User: What surface of the target does this binder cover? The target is the CRISPR-associated endonuclease Cas2 from Burkholderiales, and the binder is an 81-residue minibinder.

Target sequence: MSLHANARWLVTYDIADPRRLARVFKFLKKQGVPVQYSVFQVDASAAKTGNLMVQMAKLIDADADDVRAYRLPENTWKTTLGAGILPEGVLVTAKDLL

Starting binder: DLEEDKETLIEMFRLAAARYRELAEKRRRGELTEEEAREMARLRRHMGATLRHLREILRATGEEETDPDFAELIRIFENLP

Computed backbone of the complex, before any changes:
Amino acid sequence: MSLHANARWLVTYDIADPRRLARVFKFLKKQGVPVQYSVFQVDASAAKTGNLMVQMAKLIDADADDVRAYRLPENTWKTTLGAGILPEGVLVTAKDLL
Amino acid sequence: DLEEDKETLIEMFRLAAARYRELAEKRRRGELTEEEAREMARLRRHMGATLRHLREILRATGEEETDPDFAELIRIFENLP
Repeated sequence: MSLHANARWLVTYDIADPRRLARVFKFLKKQGVPVQYSVFQVDASAAKTGNLMVQMAKLIDADADDVRAYRLPENTWKTTLGAGILPEGVLVTAKDLL
Repeated sequence: DLEEDKETLIEMFRLAAARYRELAEKRRRGELTEEEAREMARLRRHMGATLRHLREILRATGEEETDPDFAELIRIFENLP
């Protein structure tokens, strides 16, 4: 994988101190979108993501906190209405695609 | 700026509450692990701290008694399972 090619990352965190937690959350809000508690999706190159992790290291207490980044495959499944339901009027079947 | 911090804290609280309720359902079904029980305790701590932080912001702007989001978050926190 090229260091400069964009990829999708899940950034997870487990922060012990509430003030540090708020700072980490606020930082990540500038970088991506929250997908669930303690997990953000960040769309960035590996180089950019590495730089984000270095910046986060300055916000955390390495003895108490944990922050990680996981690269997602390009063909990640997604659901069109959260619960796997397609929106009305957007029905996708094999027949609709032909 | 100050409005951005408020919205960030509200979002942070809502995400934590959603996860907490999910784990509370697992607890009700007898499926909660010890790790998940520790997670529930952390979530409650983080939600409480987030509300305290939000209260500080609202007091600085004189809006604590009138902000509907804050009132709703307090109600959610007080009624956590």

Advisor: It covers one face of a Cas2 helix, from P18 to K29, and the neighboring strands and loops around D14 and Y37. The structures and binding effects described here are computed rather than measured, and may be mistaken.

On the binder's first helix, T8, M12 and L15 lie against target F25, while L15, A16 and R19 meet target Y37. Binder D5 and E11 form salt bridges with target K26 and K29, respectively. On the second helix, R42 pairs with target D14, L43 and H46 contact target Y37, and A49 rests on target P18. Each trial is compared with the baseline, the best design so far.

User: What happens to binding of the target when the binder carries A16Y?

Advisor: Binding is predicted to stay level. Alanine on the first helix touches target Y37, and tyrosine reaches target L21 as well, but binder H46 loses its hydrogen bond to target Y37. The gain and loss may cancel, and the swap is not kept.

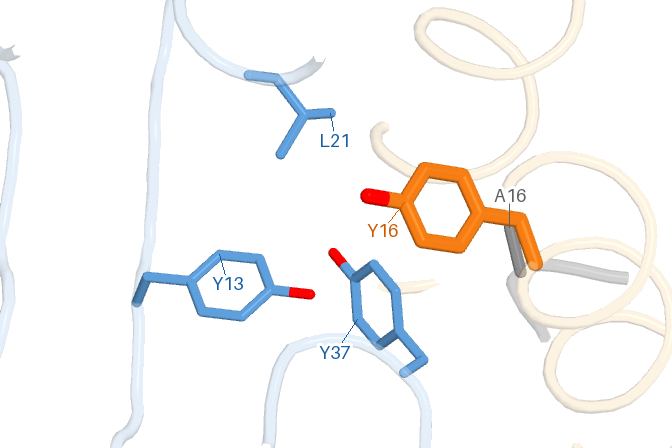
The binder's A16Y swap, with the old side chain in gray, the new one in orange, and target Y13, L21 and Y37 in blue. Throughout, dashed lines are the polar contacts of just the one model drawn; the discussion ignores those that don't recur across predictions.

User: Would L15K help or hurt the interaction with the target?

Advisor: Hurt, according to the prediction. Leucine sits against target F25, P34 and Y37, whereas the lysine variant has no reliable placement. A charge is plausibly unwelcome on that nonpolar patch. The baseline stands.

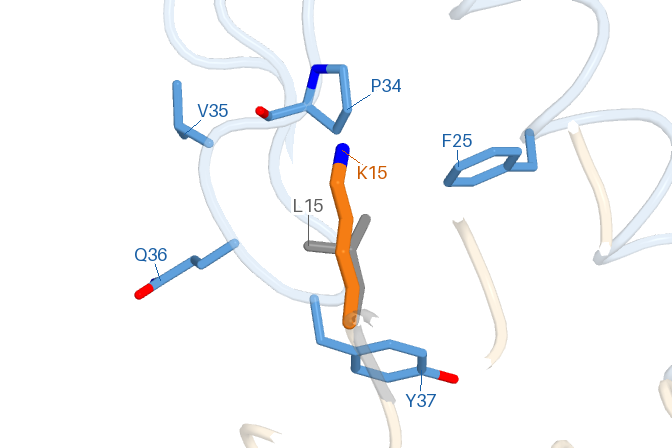
L15K laid onto the earlier design's pose, beside target F25, P34, V35, Q36 and Y37.

User: True or false: L15F/A16S/L43K/E56F makes the design a weaker binder of the target.

Advisor: True, it is predicted to become weaker, so the swaps are dropped. Binder L15, A16 and L43 all contact target Y37 in the baseline, and E56 grazes target R19. The new contacts are uncertain. Polar serine and lysine may spoil the nonpolar surroundings of target Y37, but no single swap can be blamed.

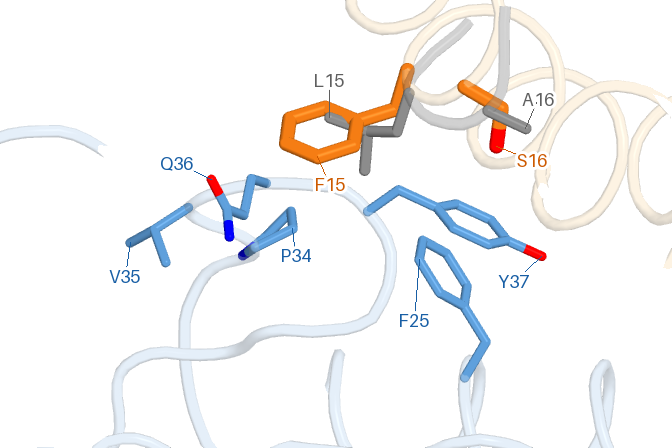
L15F and A16S near target F25, P34, V35, Q36 and Y37.

User: What happens to binding with T8L/M12L/L15F/A16W?

Advisor: Binding is expected to deteriorate, and the baseline stays. The original residues line the first helix and together cover target A22, F25, P34 and Y37. The replacements are hydrophobic but bulkier overall and might crowd this face, although the modelled complex is too uncertain to show that.

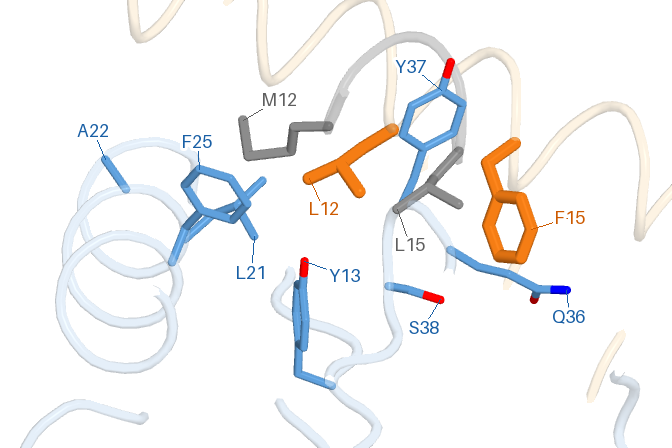
L15F and M12L, with target residues including L21, A22, F25 and Y37.

User: Would H46R help or hurt?

Advisor: Neither, really, in the prediction. Histidine on the second helix touches target L21 and hydrogen-bonds to target Y37. Arginine instead forms a salt bridge with target D14 and a hydrogen bond to the backbone of target I15. That looks like an even trade, and it is not adopted.

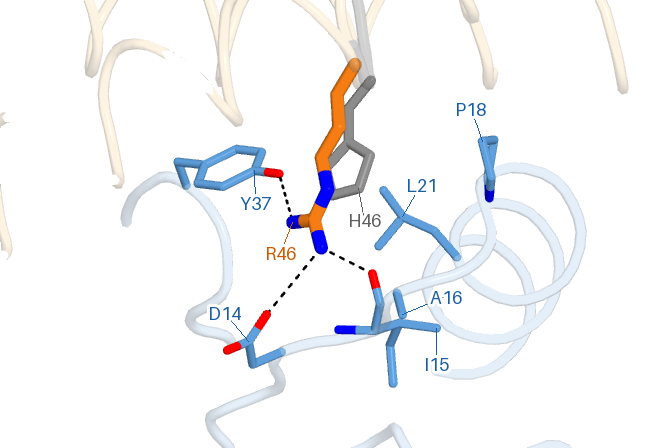
H46R among target D14, I15, A16, P18, L21 and Y37.

User: True or false: L15V weakens binding to the target.

Advisor: True, predicted binding weakens, so leucine stays. No dependable arrangement emerges to show what becomes of its contacts with target F25, P34 and Y37. Valine is shorter and branches next to the backbone, which helices tolerate less well, so either reach or shape could be responsible.

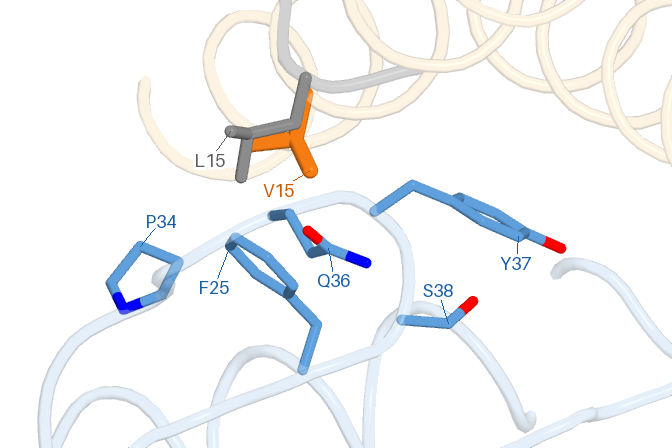
L15V beside target F25, P34, Q36, Y37 and S38.

User: What happens when the binder carries E56P?

Advisor: Modelled binding deteriorates, and the swap is discarded. Glutamate only brushes target R19, and the proline variant cannot be placed with confidence. Proline lacks the backbone hydrogen that helical bonding needs, so disruption of the second helix seems a likelier cause than the loss of that faint contact.

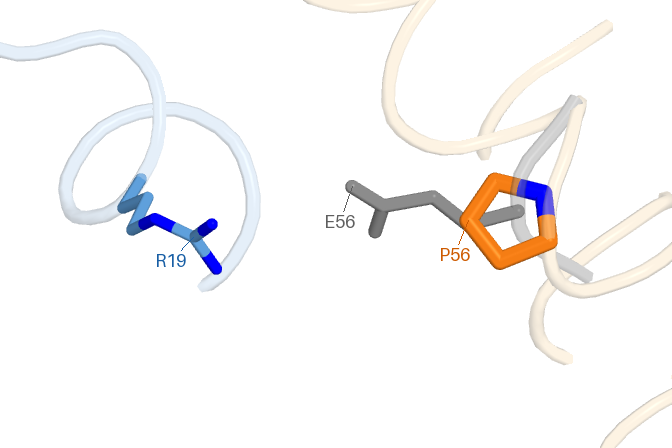
E56P laid onto the earlier design's pose, near target R19.

User: Would D5M help or hurt the interaction?

Advisor: It is predicted to hurt. Aspartate, near the start of the first helix, forms a salt bridge with target K26. Uncharged methionine cannot replace that pairing, which may explain the result, though its own contacts are unresolved. The baseline keeps D5.

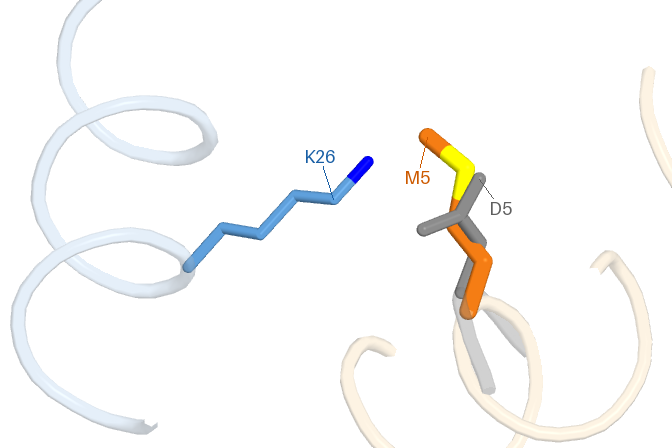
D5M laid onto the earlier design's pose, near target K26.

User: True or false: D5L makes it a weaker binder.

Advisor: True, it is computed to be weaker and is set aside. Leucine also removes the charge facing target K26 and leaves the binding geometry unclear. Together with the methionine result, this suggests that the salt bridge is worth more here than added hydrophobic surface.

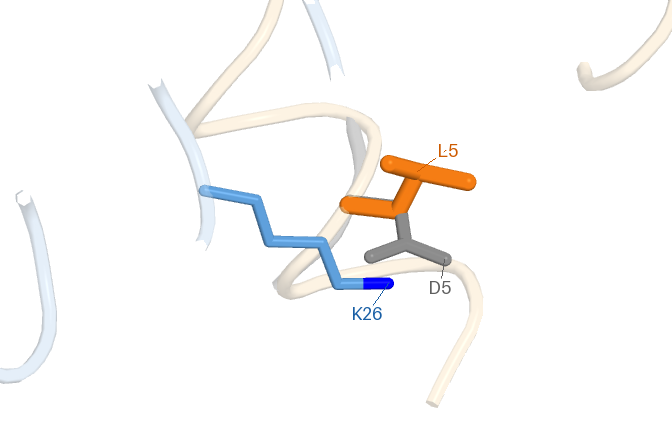
D5L laid onto the earlier design's pose, with target K26.

User: What happens to binding when the binder carries H46D?

Advisor: Predicted binding improves greatly, and this becomes the baseline. Like histidine, aspartate touches target L21 and hydrogen-bonds to target Y37, but it also nestles against that tyrosine. The binder shifts, and its R19 leaves target Y37 to lie against target Q36 and hydrogen-bond with it. A short carboxylate is a good acceptor for a tyrosine hydroxyl and may allow a better fit, so the benefit could involve the whole rearrangement.

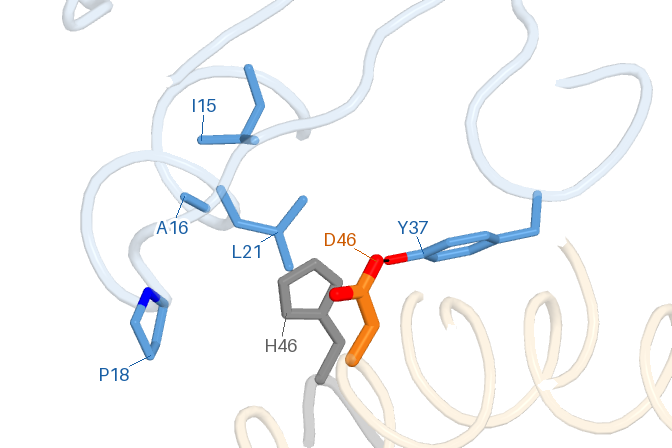
H46D among target I15, A16, P18, L21 and Y37.

User: Would L15A help or hurt?

Advisor: Neither, as modelled, so the baseline is unchanged. Alanine retains the contact with target Y37 but gives up target F25 and P34, while binder H53 gains a contact with target P18. Leucine's bulk thus appears dispensable in this design. Alanine is uncharged and favors helices, which may distinguish it from lysine and valine, although those swaps were made without H46D.

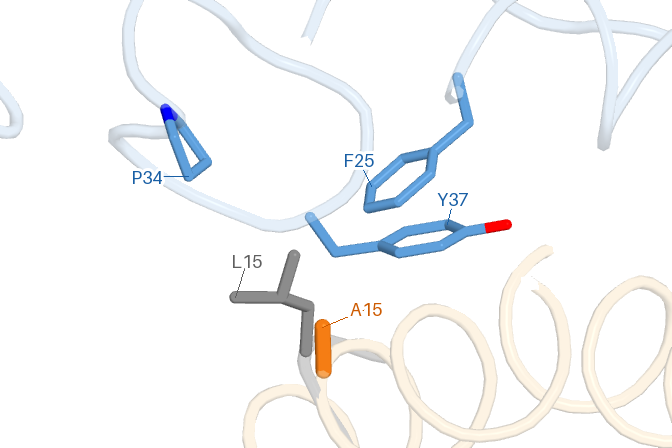
L15A beside target F25, P34 and Y37.

User: True or false: H53Y weakens the binder's hold on the target.

Advisor: False; its predicted binding barely shifts. Histidine on the second helix leans on target R19, and the larger tyrosine ring also covers target P18. The extra contact brings no evident advantage, and the baseline stays as it is.

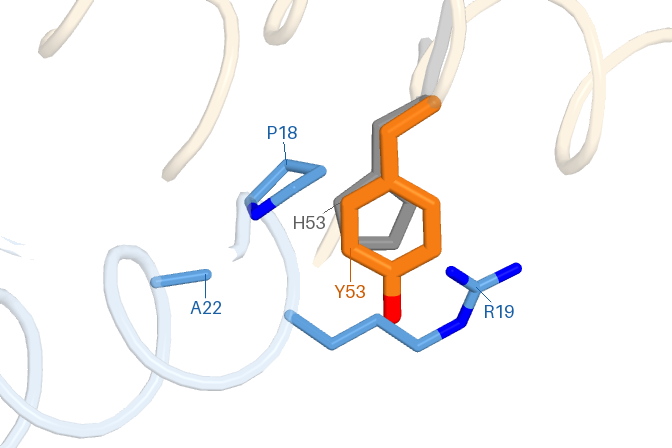
H53Y near target P18, R19 and A22.

User: What happens to binding with A49G?

Advisor: Binding is predicted to improve by a large margin, and A49G joins H46D in the baseline. Alanine on the second helix presses against target P18, while glycine hardly reaches it. Removing the methyl group might relieve crowding, but glycine usually destabilizes a helix, and the contacts alone do not explain the gain.

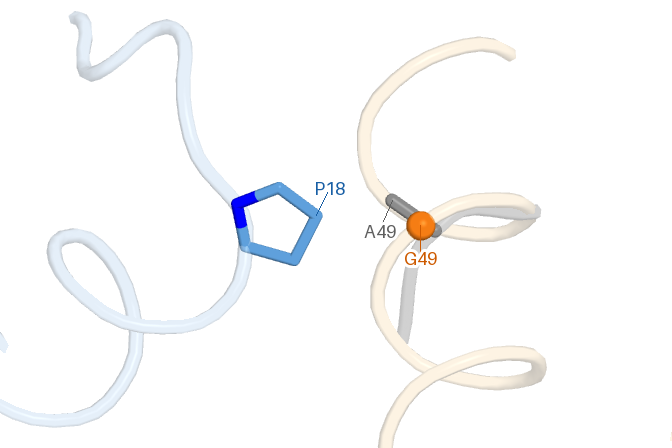
A49G opposite target P18.

User: Would K6R help or hurt?

Advisor: Neither is expected. At this position on the first helix, both lysine and arginine lack a lasting contact with the target, and the positive charge is preserved. The swap is not carried forward.

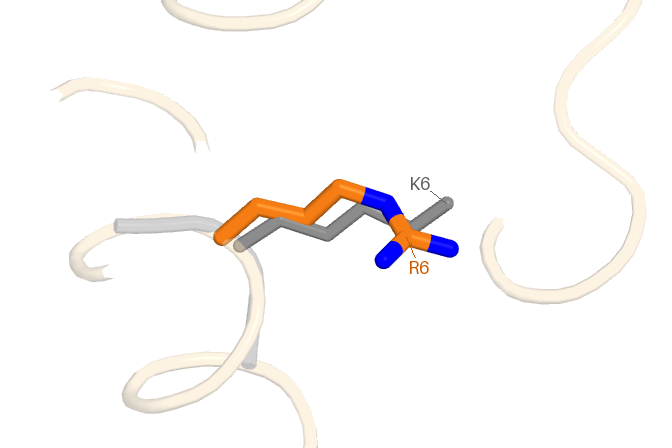
K6R on the binder, with no target residue close enough to be drawn.

User: True or false: A60S makes it a weaker binder.

Advisor: False; computed binding hardly moves. Serine adds a hydroxyl on the second helix, but like alanine it finds no consistent partner on the target. The baseline keeps A60.

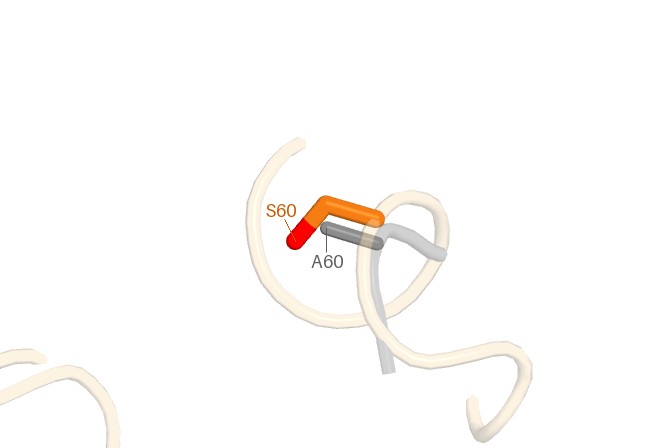
A60S on the binder, with no target residue near enough to appear.

User: What happens when the binder carries L9A/M12I/L15A/H53Y?

Advisor: Binding is predicted to improve, and all four swaps enter the baseline. Binder A9 gives up leucine's faint touch on target A22, and I12 keeps methionine's contacts with target L21, A22 and F25. Binder A15 only skims target Y37, where leucine covered target F25, P34 and Y37. Binder Y53 adds target P18 to the contact with target R19. Elsewhere, binder T8 gains target A22, and binder R19 now rests on target Y37 instead of Q36, though it still hydrogen-bonds to the latter.

Trimming the first helix may let it settle more comfortably. L15A and H53Y were each neutral alone on an earlier baseline, and the other swaps are not isolated, so the credit belongs to the set.

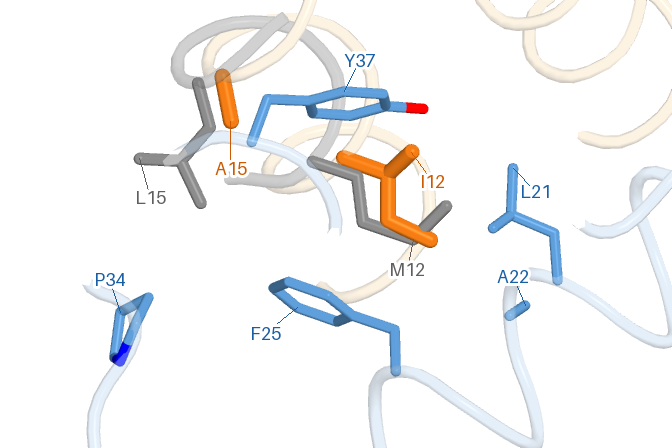
M12I and L15A with target L21, A22, F25, P34 and Y37.

User: Would R19N in the binder help or hurt?

Advisor: Neither, really, by the prediction. Arginine on the first helix hydrogen-bonds to target Q36 and lies against target Y37. The shorter asparagine keeps only the tyrosine contact, suggesting that the hydrogen bond adds little here. The baseline retains arginine.

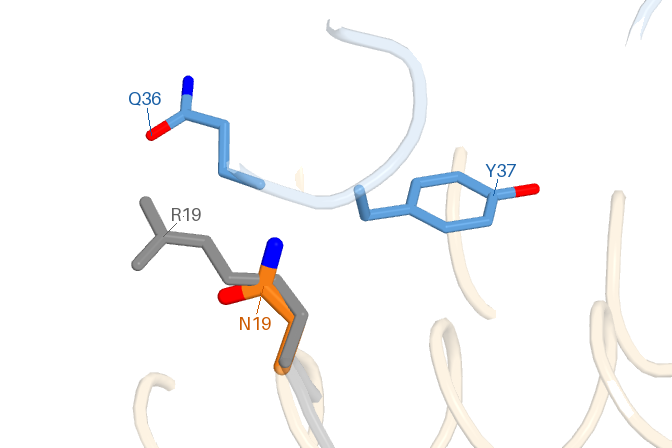
The binder's R19N swap beside target Q36 and Y37.

User: Which design comes out best overall?

Advisor: The one carrying L9A/M12I/L15A/H46D/A49G/H53Y. It is predicted to bind far better than the starting design, and its interface is modelled with confidence.

Final binder: DLEEDKETAIEIFRAAAARYRELAEKRRRGELTEEEAREMARLRRDMGGTLRYLREILRATGEEETDPDFAELIRIFENLP

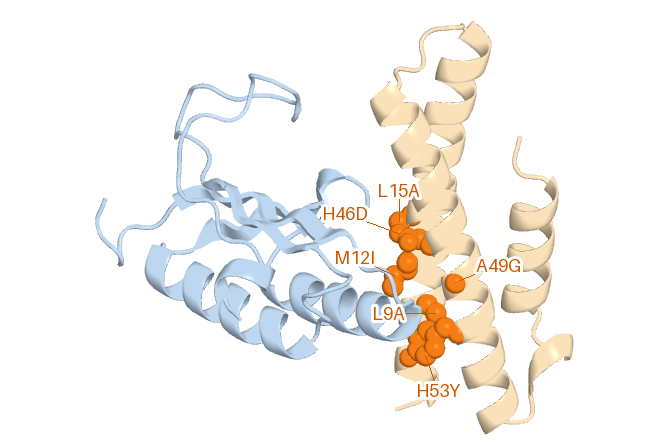
The whole final complex, with the target in pale blue, the binder in pale orange, and side chains that differ from the start as orange spheres.

User: What does this target want from a binder?

Advisor: The predictions favor a compact center with complementary charges around it. Hydrophobic binder I12 covers target L21, A22 and F25, while binder A16, R19, L43 and D46 surround target Y37. The clearest single gains come from a short hydrogen-bond acceptor, aspartate, at binder position 46 and from glycine at position 49, opposite target P18. Aromatic binder Y53 covers target P18 and R19, though it shows no benefit alone.

At the rim, the predictions favor an acidic residue at binder position 5, facing target K26. Binder E11, R45 and E56 also form salt bridges with target K29, D14 and R19, respectively, and binder R42 hydrogen-bonds to target S38, although no trial isolates the value of those bonds.

The predictions argue against hydrophobic replacements for binder D5, proline at position 56, and lysine or valine at position 15, where leucine or alanine can serve. Extra bulk along the first helix brings no predicted reward, so the favored design relies on modest side chains that fit closely around target F25, Y37 and P18.